A phenylalanine, paired with a second at the end of an isoleucine-rich helical stretch, was the most distinctive feature of the chosen site on a HAD-IB family phosphatase from Gammaproteobacteria. The binder was a 67-residue miniprotein. All structures and binding effects were computed from modelled interfaces, and none was measured.

Target sequence: MKKLFLVDICGTLYRENTTFLFLDNFLGSSDRCITRKNIALKIINKIMLVFFRFDLIKFYSLKRLKGISQETLYVEAAKICRSKLTENIGIHQFIDLKKQDGYDIVLVSATIDPVASYISSSLGIRCISSQLKYDNDKCLGVLEDDIFFTKHKKVSDLLLKYDLVEMITDNKTDLPLCQKCNRFYGVSYSKKDAHFWSENGAYKVYEL

Starting binder: DDDDDGLSEEERRQIKLIFDLAEGIMLALARARARRRGSSRRSLRRAEARIRRIMRDEKEDILEELQ

The binder's two helices covered the target's hydrophobic strip from I39 to F51 and F52, with acidic residues on helix 2 meeting flanking lysines. Each candidate was built on, and compared with, the best design so far, called the template. Mutations always refer to the binder.

## Candidate 1: F19Q and E60D

F19, on helix 1, lay against target I43, and E60, on helix 2, formed a salt bridge with target K192. In the model, these mutations appeared to compromise binding. The candidate could not be placed reliably, but a polar amide probably suited the isoleucine poorly, and the shorter acid may have fallen short of the lysine.

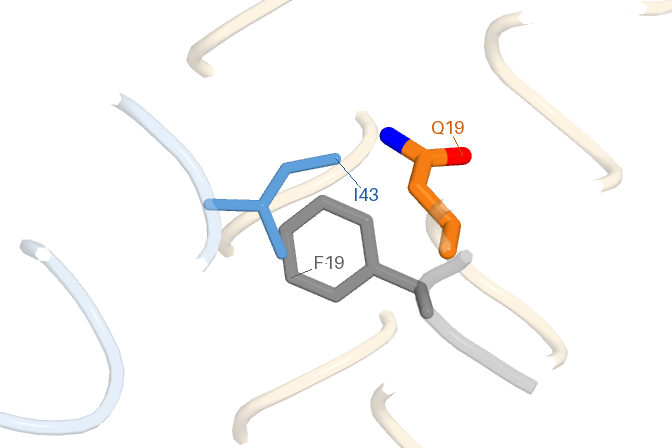
F19Q beside target I43, with the old side chain gray, the new one orange and target residues blue. The close-ups each come from a single predicted structure, whose polar contacts are dashed; the text goes by what most predictions agree on, which may be fewer bonds.

## Candidate 2: L7M and I51E

Loop residue L7 grazed target I39, while I51, on helix 2, rested against target F51. The predicted effect on binding was a loss. No dependable pose emerged, though placing a carboxylate against an aromatic face was a plausible cost.

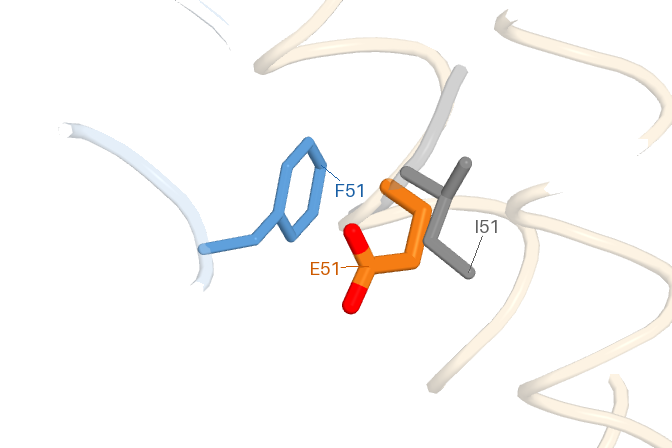
I51E near target F51, with the candidate laid onto the template's pose.

## Candidate 3: E10A and I62F

E10, on helix 1, had no lasting target contact, and I62, on helix 2, only brushed target K46. In short, better binding was predicted. A10 remained uninvolved, but F62 nestled among target I34, I39, K42, I43 and K46. The ring probably filled a hollow lined by isoleucines and the hydrocarbon stems of lysines. Binder E11 also gained a salt bridge with target R36, while binder I54 left target V50. This candidate became the template.

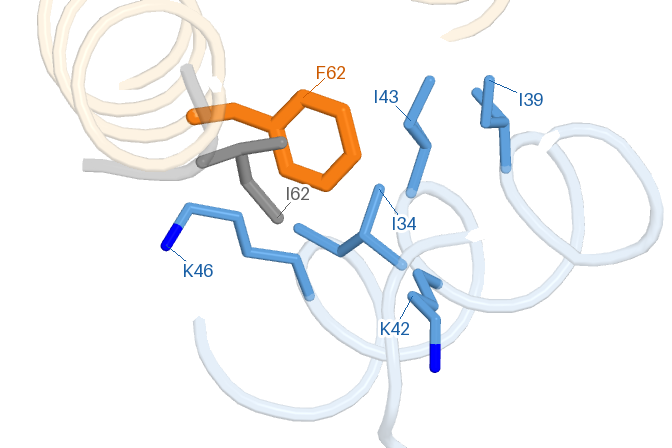
I62F among target I34, I39, K42, I43 and K46.

## Candidate 4: I15V and A22L

On helix 1, I15 touched target I39 and I43, and A22 touched I47. The pair was predicted to enhance affinity. V15 retained only I43, whereas L22 spanned I43, I44 and I47, suggesting that leucine filled space that alanine had left empty. Both mutations were carried forward.

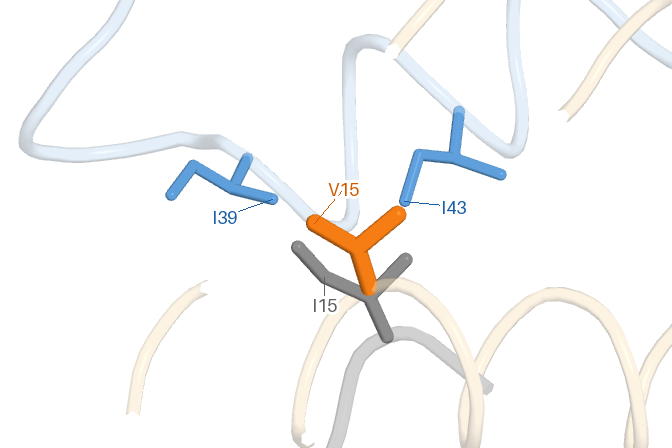
I15V beside target I39 and I43.

## Candidate 5: L22R and E58S

L22 lay against target I43, I44 and I47, while E58, on helix 2, leaned on target K46 and V50 and formed a salt bridge with the lysine. These mutations appeared to compromise modelled binding severely. The pose was uncertain, but arginine presumably brought charge into a hydrophobic patch, and serine could not replace the ion pair.

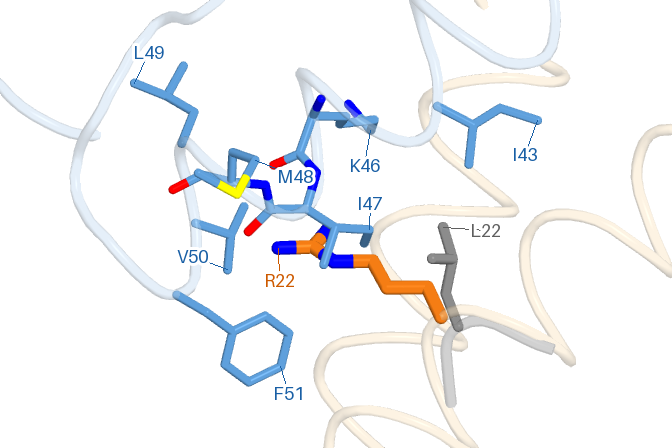
L22R with target I43, K46, I47, M48, L49, V50 and F51, the candidate laid onto the template's pose.

## Candidate 6: D4E and E58G

Loop residue D4 made no persistent contact, whereas E58 engaged target K46 and V50. The prediction was a large loss of binding, again without a trustworthy pose. Glycine seemed the likelier cause, since it removed the side chain entirely and tends to destabilize helices.

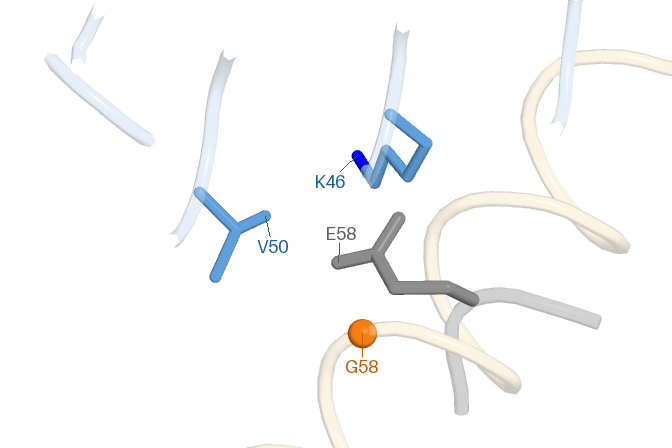
E58G beside target K46 and V50.

## Candidate 7: I18V and L22F

On helix 1, I18 touched target A40 and I43, and L22 covered I43, I44 and I47. Much worse binding was predicted. V18 lost A40, F22 lost I43, and binder I51 parted from target F51. Valine may have been too short and the ring too bulky, so hydrophobicity alone did not seem sufficient.

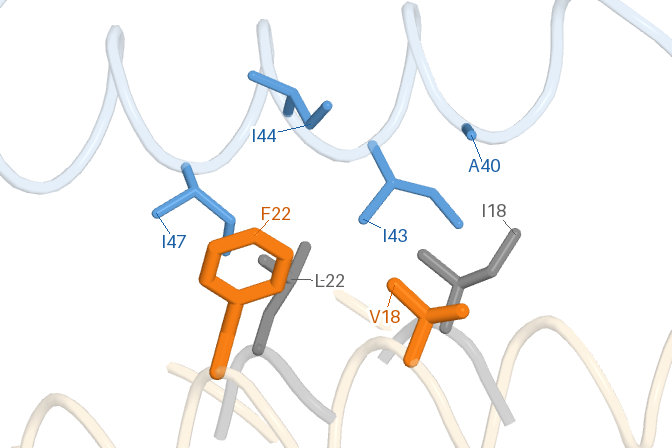
L22F and I18V with target A40, I43, I44 and I47.

## Candidate 8: I18L and D57Y

I18 rested on target A40 and I43, and D57, on helix 2, made a backbone hydrogen bond with target K192. The pair was computed to be roughly neutral for affinity. L18 kept both partners, while Y57 lay along K192 and hydrogen-bonded to target K172. Binder D61 gained a salt bridge with K46, but E60 lost its bridge with K192. These exchanges may have cancelled, and the template was retained.

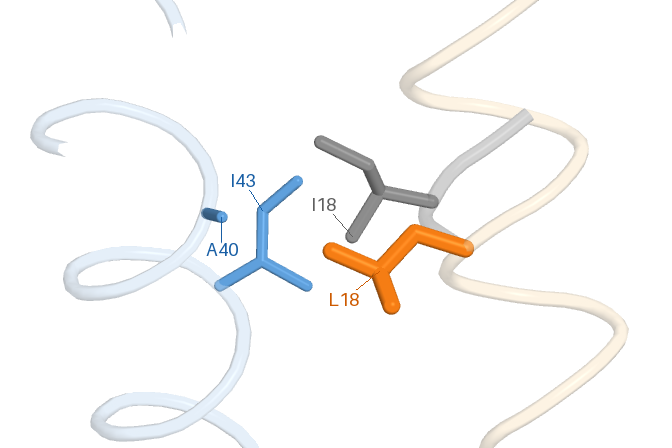
I18L beside target A40 and I43.

## Candidate 9: E11D and M26L

On helix 1, E11 now lay against target I39, and M26 touched I47, F51 and F52. In the model, these mutations appeared to boost binding. D11 settled against target R36 and formed a salt bridge, L26 kept the phenylalanines but released I47, and binder F62 renewed a lapsed contact with I34. The shorter acid may have met the arginine more consistently, although its contribution could not be separated from that of L26. This became the template.

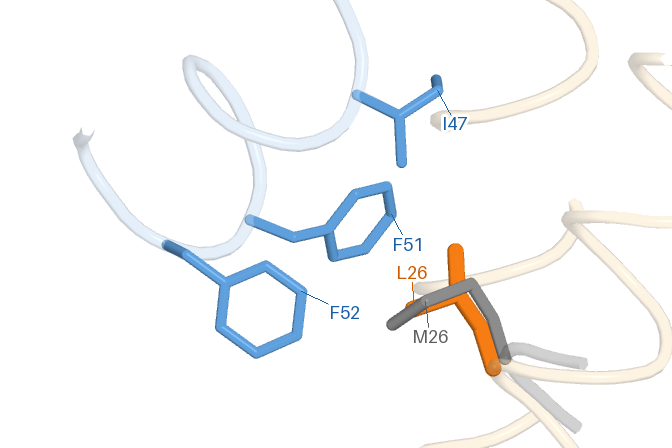
M26L with target I47, F51 and F52.

## Candidate 10: D11E and I18L

D11 was paired with target R36, and I18 touched A40 and I43. The computed result was a large loss of binding. E11 gave up the salt bridge and only skimmed R36, binder F62 left I34, and L18 kept its contacts. Since I18L had appeared in the neutral candidate 8, suspicion fell mainly on the longer acid.

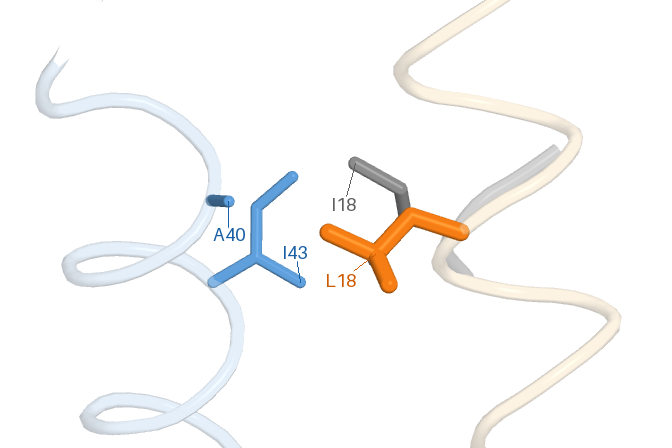
I18L with target A40 and I43.

## Candidate 11: F19A and M55I

F19 lay against target I43 and I47, and M55, on helix 2, against I47 and F51. The predicted result was far weaker binding. The binder shifted, leaving A19 in marginal contact with I43 and I55 against that residue instead of its former partners. Binder V15 and I18 lost I43, I18 reaching I39 instead, while L22 moved from I44 toward A40 and I43. The ring and the long methionine had probably helped to hold the helices in register.

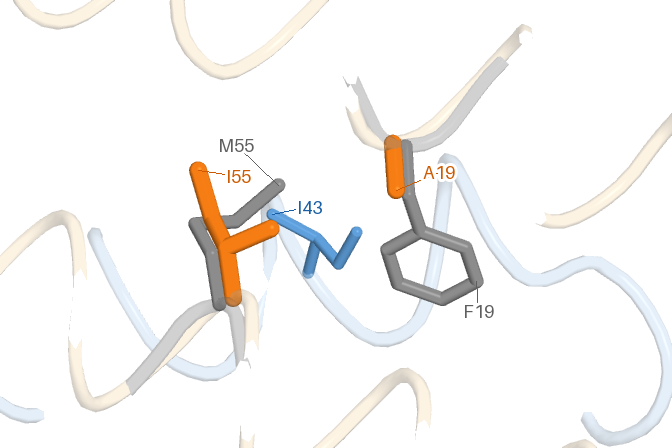
F19A and M55I near target I43, with the old binder laid onto the new pose.

## Candidate 12: F62M and L66I

F62 sat among target I34, I39, K42, I43 and K46, and nearby L66 touched I34. The pair was predicted to reduce affinity sharply. I66 kept its partner, but M62 lost I39 and K46, and target I47 exchanged binder F19 for L26. A slender methionine probably filled the hollow less completely than the ring.

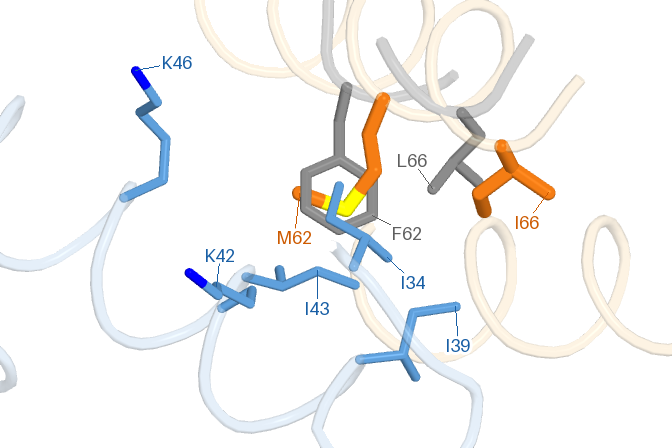
F62M and L66I with target I34, I39, K42, I43 and K46.

## Candidate 13: D5S and I18T

Loop residue D5 had no stable partner, while I18 touched target A40 and I43. Modelled binding appeared severely compromised. S5 remained uninvolved, T18 lost A40, and binder I51 left target F51. Valine at position 18 had been accompanied by the same losses, suggesting that a shorter side chain there unsettled the wider interface.

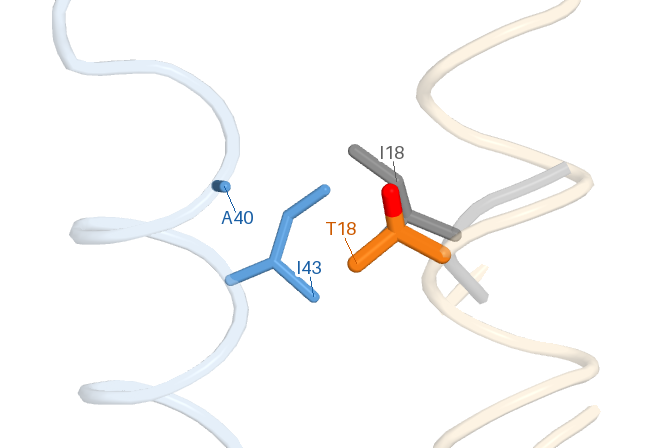
I18T beside target A40 and I43.

## Candidate 14: I51M and E58L

I51 touched target F51, and E58 lay against K46 and V50, with a salt bridge to the former. The prediction was a loss of binding. Both replacements preserved the nonpolar contacts, but leucine could not form the bridge, and binder E65 paired with K46 instead. The decline was milder than in the candidates carrying serine or glycine at position 58, consistent with roles for both glutamate's stem and its charge.

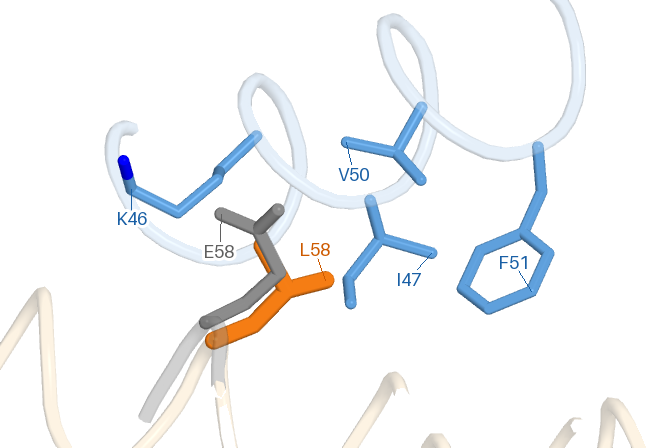
E58L with target K46, I47, V50 and F51.

## Candidate 15: D5N and E64D

D5 had no regular contact, and E64, on helix 2, lightly touched target S190 and K192. Little or no change in binding was predicted. N5 stayed uninvolved and D64 merely grazed K192, as suited peripheral positions. The template was retained.

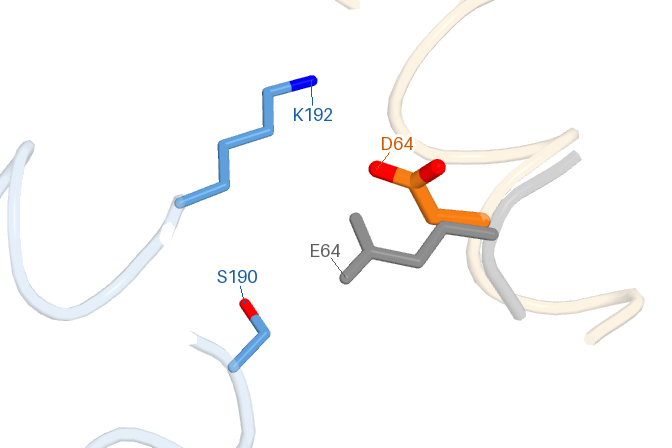
E64D near target S190 and K192.

## The final design

The best design overall was candidate 9, carrying E10A, E11D, I15V, A22L, M26L and I62F. Its interface was modelled with confidence, and it was predicted to bind far better than the starting design.

Final binder: DDDDDGLSEADRRQVKLIFDLLEGILLALARARARRRGSSRRSLRRAEARIRRIMRDEKEDFLEELQ

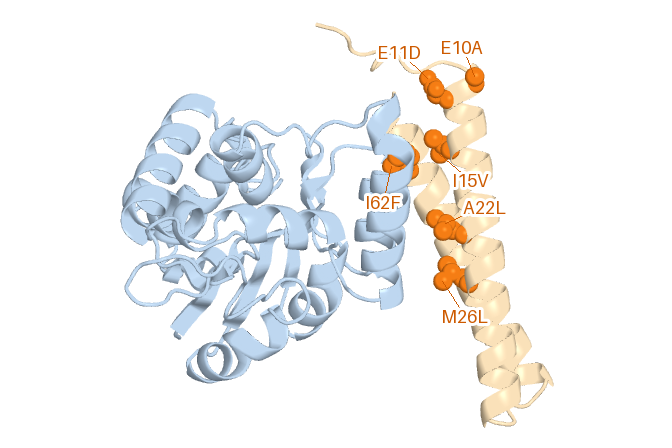
The final complex, with the target pale blue, the binder pale orange and side chains differing from the start shown as orange spheres.

## What the target wanted

The predictions favored closely fitted hydrophobic side chains along the target's strip, although every mutation was tested alongside another and individual preferences remained inferences. Binder V15, I18, F19 and L22 covered the stretch from target I39 to I47, while binder L26, I51, I54 and M55 gathered around target F51. Position 62 favored an aromatic ring in the hollow between target I34 and K46. Position 18 seemed to need the reach of isoleucine or leucine, and position 22 the intermediate bulk of leucine.

At the margins, the predictions favored acids of suitable length: aspartate at position 11 for target R36, glutamate at 58 for K46, and E60 and D61 near K192. They disfavored polar or charged side chains on the hydrophobic face, shrinking positions 18 or 19, replacing F62 or M55, and removing the acid at 58. Conservative changes at peripheral positions 5 and 64 appeared to matter little.